# Binding the ATP synthase delta subunit with a minibinder

The target was ATP synthase subunit delta from the Patescibacteria group.

Target sequence: MQTPTLLDVILKNTYIKSDLFRRVGLLKESLEHTFFSGHPHDASQDLFREFLREKGVEGSEDANMILEWGDIAGGFTDGNIHERLANLDAEIKEIPTIIVYIPMLFGAQEYKRLGAWFREQVSPRMVLDIKIDPSVAGGCAFVWKGIYHDFSFKNFMSKHEAELKEAIRIYGRPS

Starting minibinder: MSRRTRRTIFRIQRRPVRRLIRSIDDDEDRKALAASFALAYLLFAALDSGEDFDEAFDEAIEVTREVLED

Predicted complex (target, then binder):
């Protein structure tokens, strides 16, 4: 029996590091608004909705996620908010993160599929730190735990030119 | 680039990639490298040629399992 942590709830729909930090920042701002607006005891859907409307982001994907999180991770109070946010920050520091250099932007659904794949293969809490680098033509490069790996087409071709030409002659012709 | 050519390129890379993966002691690091190779194949072989993302992604998953499961 495990109640999901606030981070687990956040990560359910958050795969990219920039999205994670933006959404956590918005959550913290919403909580600050709640306590500075004279409602000192509990965060609530109404208070979060009021803040999001005032900020001009009501109806956005980020705003909808903040409201959903409030339902699941409710119970922030003026007595526990400091501790709960500190715990969240500590958990975020430990998130396995991979930096991926890719040559082109993807859409939100593509990043969701990529992130889910990494979570399935590597770590259930993993997030992607996407960097756009057009010089990585054909393929990607990535940094994991400080080590850089180059899987670009350019690097692969230079290492395997003769072998690749022979394989294309044999295997790339007939179906 | 044709689908057959892309699979041929992957087959050439299979042995050196598997050798690299086996040289890494940490299980999480091995898995991260394998998943990143799938992404590189997806981007290298499919998206640069204008193929649909979902089709390219499904192919990359299949190819990656060939590398990992042997």
């Amino acid at each position: 029996m495990q109640t999901p942590t606030l981070l687990d709830v956040i990560l359910k729909n958050t795969y990219i590091k920039s999205d994670l930090f933006r959404r956590v920042g918005l959550l913290k701002e919403s909580l600050e608004h709640t306590f500075f607006s004279g409602h000192p005891h509990d965060a609530s859907q109404d208070l979060f909705r009021e803040f999001l409307r005032e900020k001009g982001v009501e109806g956005s994907e980020d705003a909808n996620m903040i409201l959903e999180w409030g339902d699941i991770a409710g119970g922030f109070t003026d007595g526990n908010i400091h501790e709960r946010l500190a715990n969240l920050d500590a958990e975020i520091k430990e998130i396995p993160t991979i930096i991926v250099y890719i040559p082109m932007l993807f859409g939100a659904q593509e990043y969701k599929r990529l992130g889910a794949w990494f979570r399935e293969q590597v770590s259930p809490r993993m997030v992607l730190d996407i960097k756009i680098d057009p010089s990585v033509a054909g393929g990607c490069a990535f940094v994991w735990k400080g080590i850089y790996h180059d899987f670009s087409f350019k690097n692969f071709m230079s290492k395997h030119e003769a072998e690749l030409k022979e394989a294309i002659r044999i295997y790339g012709r007939p179906s | 680039m044709s689908r057959r050519t892309r699979r041929t390129i992957f087959r050439i890379q299979r042995r050196p990639v598997r050798r690299l993966i086996r040289s890494i002691d940490d299980d999480e690091d091995r898995k991260a490298l394998a998943a990143s190779f799938a992404l590189a194949y997806l981007l290298f072989a499919a998206l640069d040629s204008g193929e649909d993302f979902d089709e390219a992604f499904d192919e990359a998953i299949e190819v990656t399992r060939e590398v990992l499961e042997d």

All structures and binding effects described here came from computation, not from measurement.

## Binder helix 3 and the target surface around R113

With F53P and F57L applied to the starting design, binding to the target was predicted to be greatly reduced. In the parent, the binder's F53 lay against target F106, E110 and R113, and its F57 covered R113, L114 and W117. The variant could not be placed reliably on the target. Losing both rings probably stripped this patch of its cover, and proline may also have disturbed the helix.

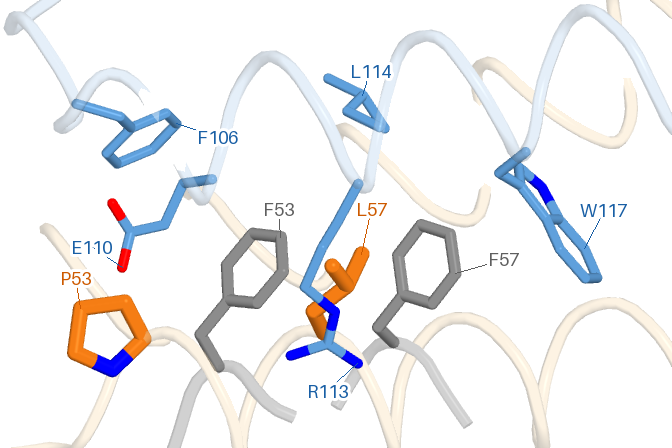
Binder mutations F53P and F57L near target F106, E110, R113, L114 and W117, with old side chains in gray, new ones in orange and target residues in blue. These views use one predicted model apiece and draw its polar contacts as dashes; the text goes by what most predictions agree on, which may be fewer bonds.

## Binder helix 2 and the target's aromatic residues

For S36G, A38G and F44Y together, predicted binding was much higher. Binder S36 had rested against target F142 and F151, which G36 only grazed. Position 38 skimmed target W117 before and after, and Y44 kept the phenylalanine's contacts with target G138 and F153. Removing a hydroxyl from a greasy surface may have helped, but the contacts did not explain so large a gain. The variant became the parent, with all three mutations.

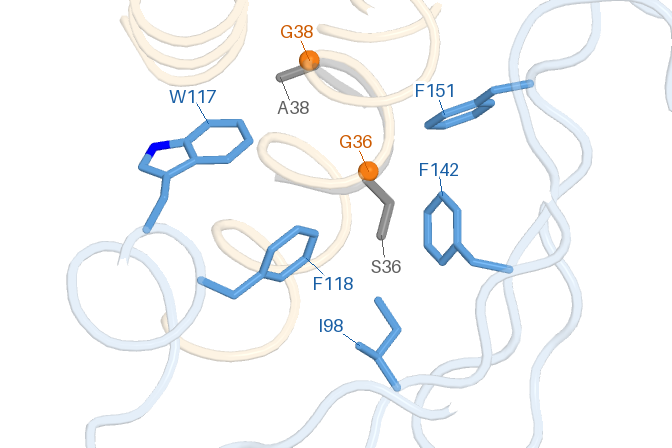
S36G and A38G with target I98, W117, F118, F142 and F151.

A32I and F37W rendered the binder far less potent in the prediction. Binder A32 had nestled against target V122 and W144, and isoleucine reached further, to I98, M126 and F142. W37 kept the contact with target F151 but lost F156, and neighboring binder residues D29 and K31 also lost contacts. The branched side chain may have wedged the helix outward, so touching more residues need not mean a better fit.

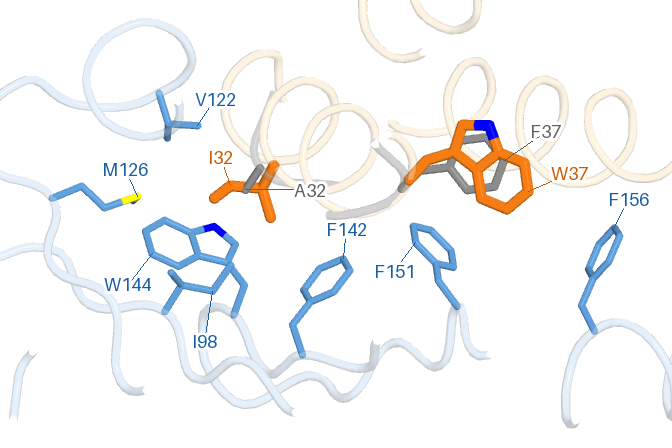
A32I and F37W with target I98, V122, M126, F142, W144, F151 and F156.

With L33Y and D54E applied, binding was presumably reduced. Y33 retained the leucine's contacts with target F142 and H149, reached W144 and formed a hydrogen bond to H149. E54 preserved the salt bridge to target R113, but binder D58 lost its own. The new hydrogen bond may not have repaid the cost of accommodating a larger, more polar side chain.

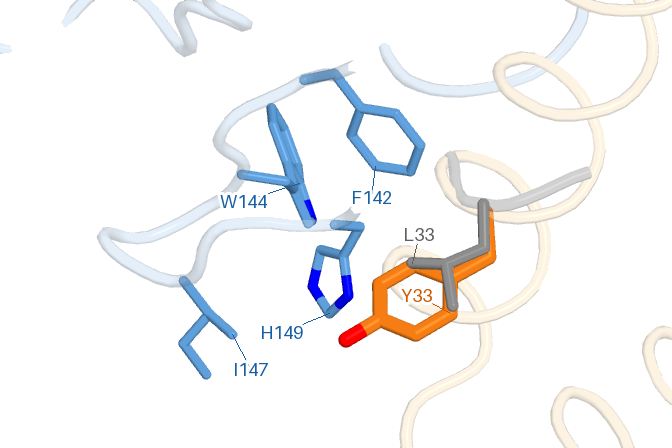
L33Y with target F142, W144, I147 and H149.

## Binder helix 1 and its neighbors on helix 2

For T8R, I9V and E28Q, computed binding was steady, and the parent was retained. On helix 1, R8 stayed against target Y171 but left A167, while the shorter V9 kept L164 but left F153. At the start of helix 2, Q28 replaced a salt bridge to target K145 with a hydrogen bond and also touched V122. The charge at binder position 28 therefore seemed dispensable, perhaps because D29 also paired with that lysine.

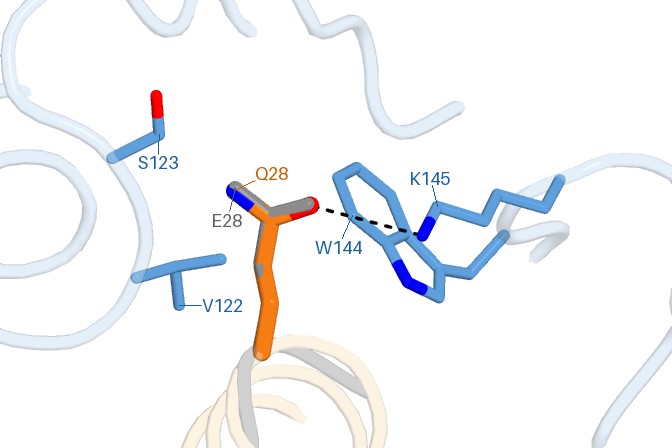
E28Q with target V122, S123, W144 and K145.

R11I and F37S rendered the binder less potent in the model. Neither residue at binder position 11 made a lasting contact with the target. F37 had lain against target F151 and F156, whereas serine reached only F151. Placing a small polar group beside these rings was the likelier cause, although the mutations were not tested separately.

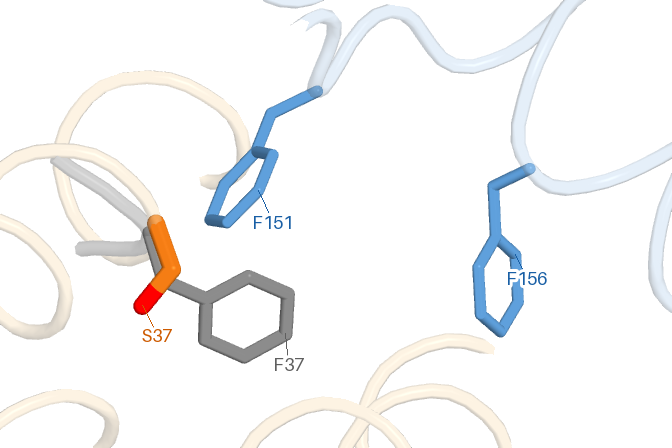
F37S with target F151 and F156.

## The length of binder helices 2 and 3

With L39F and A40Q applied, predicted binding was sharply reduced. Binder L39 had fitted among target V100, L114 and C140; phenylalanine left C140 and reached I102 and F106. Q40 gave up alanine's contact with target G139 but made hydrogen bonds to the backbone of F151 and S152. Binder L43 also lost G139, suggesting that the added bulk displaced a closely seated helix.

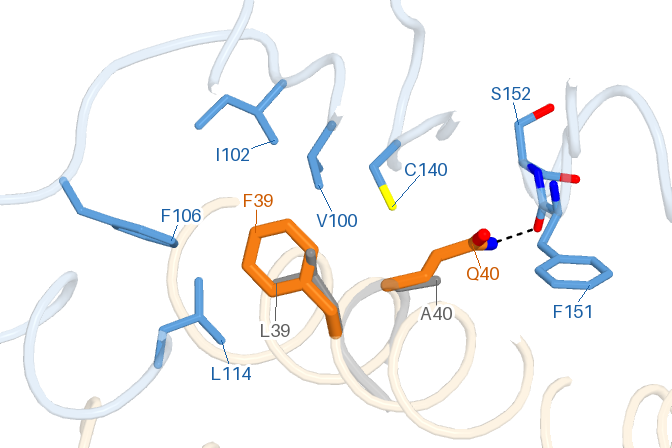
L39F and A40Q with target V100, I102, F106, L114, C140, F151 and S152.

For D29L and F53R, predicted binding was far lower, and no dependable binding mode emerged. Binder D29 had made a hydrogen bond to target W144 and a salt bridge to K145, neither of which a leucine side chain can form. At position 53, arginine replaced the ring beside target F106 and brought a positive charge near R113. Either change could have been responsible.

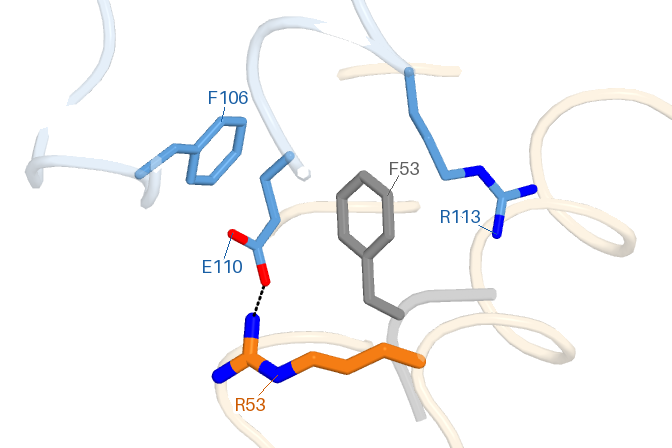
F53R with target F106, E110 and R113.

A32S, F37L and L43F rendered the binder much less potent by prediction, leaving its position on the target uncertain. In the parent, A32 had met target V122 and W144, F37 had met F151 and F156, and L43 had sat among I102, F106 and G139. Serine added polarity at a nonpolar site, L37 removed a ring, and F43 may have been too large for its recess.

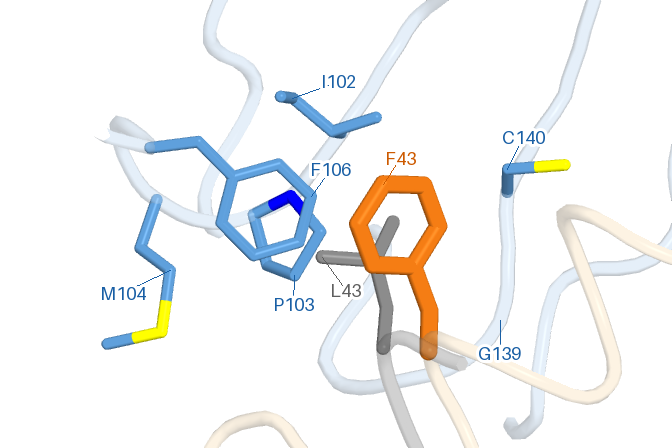
L43F with target I102, P103, M104, F106, G139 and C140.

With D29I, F37M and F57D applied, binding was presumably much reduced, and the model gave no trustworthy complex. Isoleucine could not reproduce the polar bonds from binder D29 to target W144 and K145, and methionine replaced the ring beside target F151. D57 put a short, charged group where phenylalanine had covered target L114 and W117, which probably left that hydrophobic surface poorly matched.

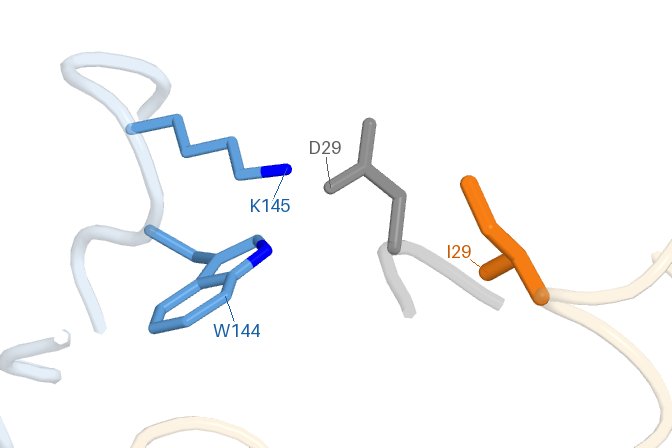
D29I with target W144 and K145, the variant laid onto the earlier design's pose.

For A35P and F57E, computed binding was much lower, again without a reliable placement. Binder A35 had faced target W117 and F118 from within helix 2, where proline would break the backbone hydrogen bonding. Glutamate at 57 might in principle have paired with target R113, but it was a poor chemical substitute for a ring against L114 and W117.

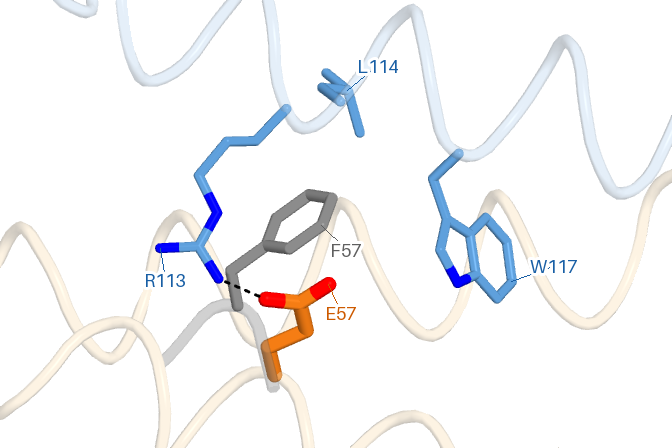
F57E with target R113, L114 and W117.

E28D, D54L and F57K rendered the binder less potent in the calculation. The shorter D28 lost the salt bridge to target K145. L54 and K57 both touched target R113, but the salt bridges from binder positions 54 and 58 disappeared, as did the contacts from position 57 to L114 and W117. Binder F53 and A60 picked up those two target residues, which may have limited the damage.

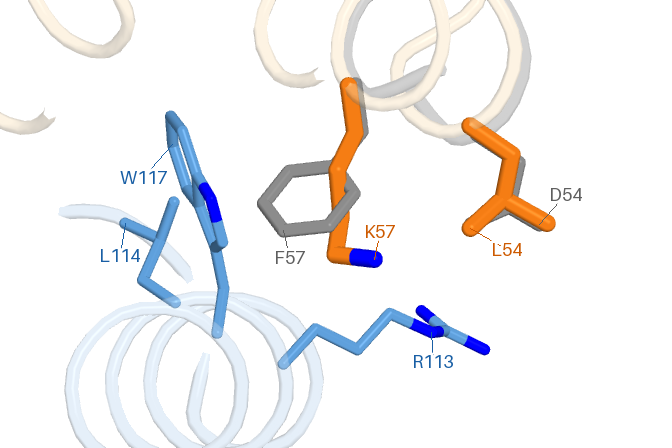
F57K and D54L with target R113, L114 and W117.

## Binder helices 1 and 2 near target F156 and V122

With F10Y and E28I applied, predicted binding was maintained, and the parent stayed in place. Y10 lost the phenylalanine's contact with target F156, which binder I12 took up. I28 only brushed target V122 and W144 and could not pair with K145. As with E28Q, the salt bridge from this position appeared to be optional.

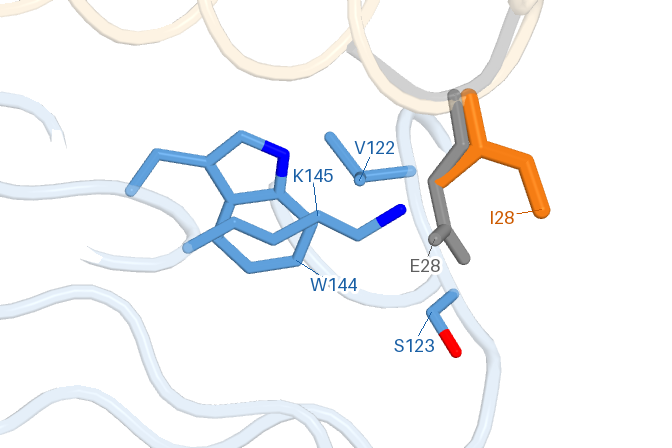
E28I with target V122, S123, W144 and K145.

For P16D and A35V, predicted binding was higher. Binder P16 had scarcely reached target H160, whereas aspartate formed a hydrogen bond to it. V35 kept alanine's contacts with target W117 and F118 and added Q121 and V122, apparently filling spare room. Helix 1 also gained contacts with target F156 and L164, although binder F10 and F37 lost F156. Either mutation could have contributed, and both were carried forward in the new parent.

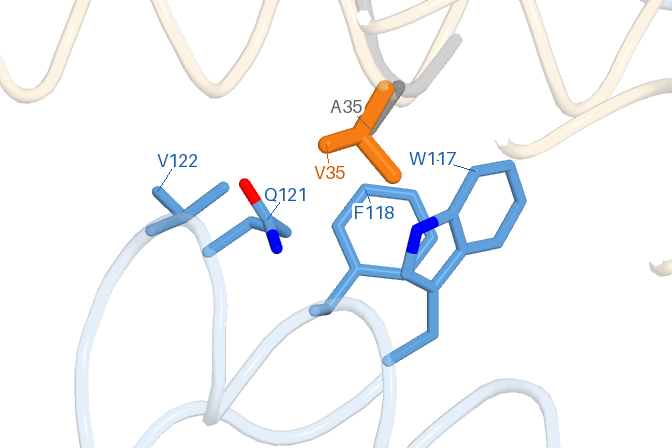
A35V with target W117, F118, Q121 and V122.

## Binder helix 2 and the target pocket around F118

R4Y, R15K and L39N rendered the binder far less potent in the prediction. Y4 remained against target Y171, but K15 lost the arginine's salt bridge to target E163. Binder L39 had touched target V100, L114, F118 and C140, of which asparagine kept only L114. A polar amide in this hydrophobic pocket was probably the main cost.

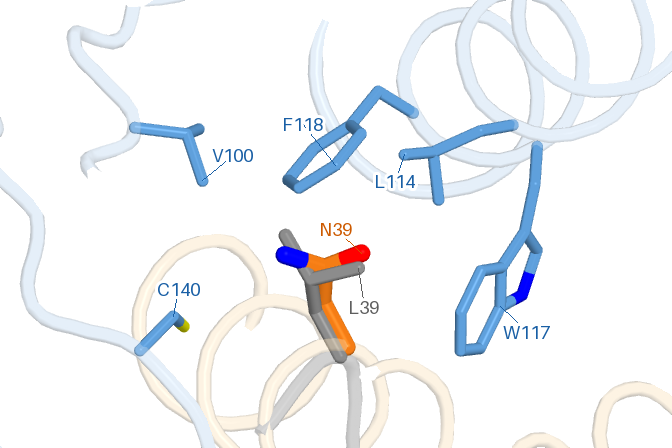
L39N with target V100, L114, W117, F118 and C140.

With F37W and L39M applied, binding was presumably maintained, and the parent was unchanged. W37 lay against target F151 as phenylalanine had, and the flexible, nonpolar M39 reproduced the leucine's contacts with target V100, L114, F118 and C140. The tolerance of tryptophan here pointed to A32I as the cause of the earlier loss with F37W, although the parents differed.

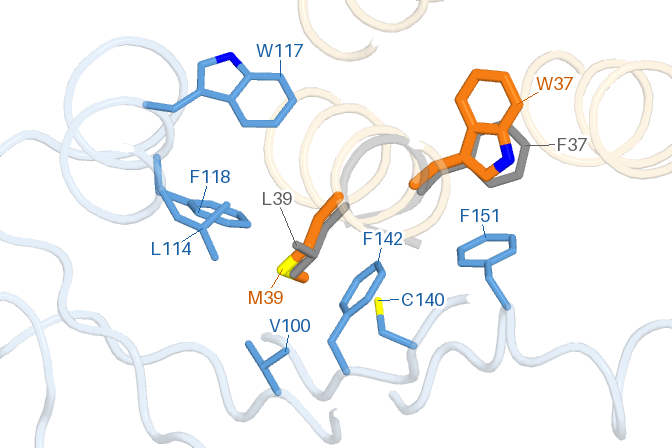
L39M and F37W with target V100, L114, W117, F118, C140, F142 and F151.

For V35F, F53H and D58Q, computed binding was far lower. F35 touched the same target residues as valine, but binder E28 and A32 lost V122 and K31 lost Q121, as though the ring had pushed the helix away. H53 lost target F106 and only grazed E110 and R113. Position 58 had made little contact in this parent, so crowding at 35 and poorer cover at 53 were the likelier causes.

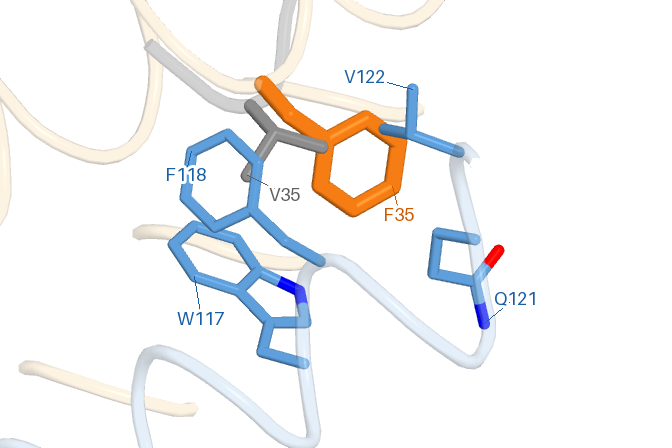
V35F with target W117, F118, Q121 and V122.

R4A, A32S and G36E rendered the binder much less potent in the model, with no credible bound arrangement. Alanine removed the long binder side chain that had rested on target Y171, and serine again brought a hydroxyl toward target V122 and W144. Binder G36 had sat just above target F118, C140, F142 and F151, where glutamate would probably have buried a charge in a cramped, nonpolar space.

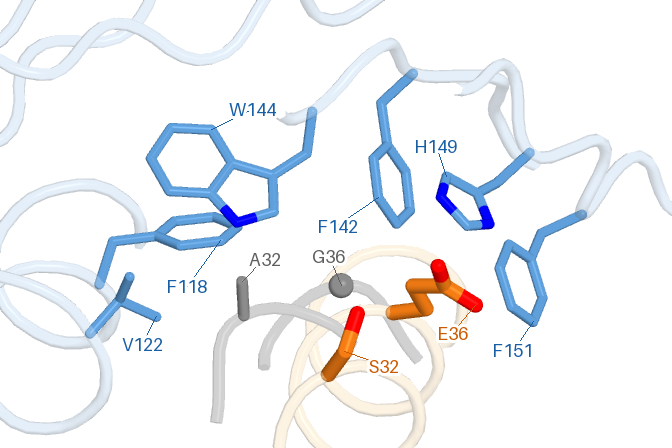
G36E and A32S with target F118, V122, F142, W144, H149 and F151.

## What the target wants from a binder

The best design carried P16D, A35V, S36G, A38G and F44Y, and was predicted to bind far better than the starting design.

Final minibinder: MSRRTRRTIFRIQRRDVRRLIRSIDDDEDRKALAVGFGLAYLLYAALDSGEDFDEAFDEAIEVTREVLED

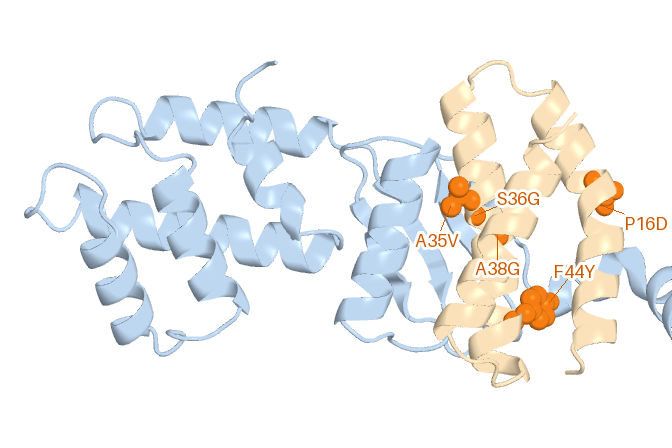
The final complex, with the target in pale blue, the binder in pale orange and side chains that differ from the start as orange spheres.

The predictions favored a closely seated, largely nonpolar helix 2, although mutations always came in groups and individual preferences remain inferences. Small residues suited binder positions 32, 36 and 40, and valine suited 35. Leucine or methionine filled the target's V100, L114 and F118 pocket from position 39, with leucines alongside at 33 and 43. An aromatic ring suited 37, against target F151, and Y44 made a hydrogen bond to the target's F153 backbone in the final model.

On helix 3, the predictions favored phenylalanines at 53 and 57, covering target F106, L114 and W117. Helix 1 laid I9 and I12 against target F156 and L164. Polar binder residues bordered this core: R15 paired with target E163, D16 with H160, D29 with W144 and K145, and D54 with R113. Position 28 was more forgiving.

The predictions argued against bulky side chains at binder positions 32, 35, 39, 40 and 43, polar or charged groups facing the hydrophobic core, new prolines in the contacting helices, and loss of the rings at 53 and 57. Extra contacts or hydrogen bonds did not reliably improve predicted binding when they came with extra bulk.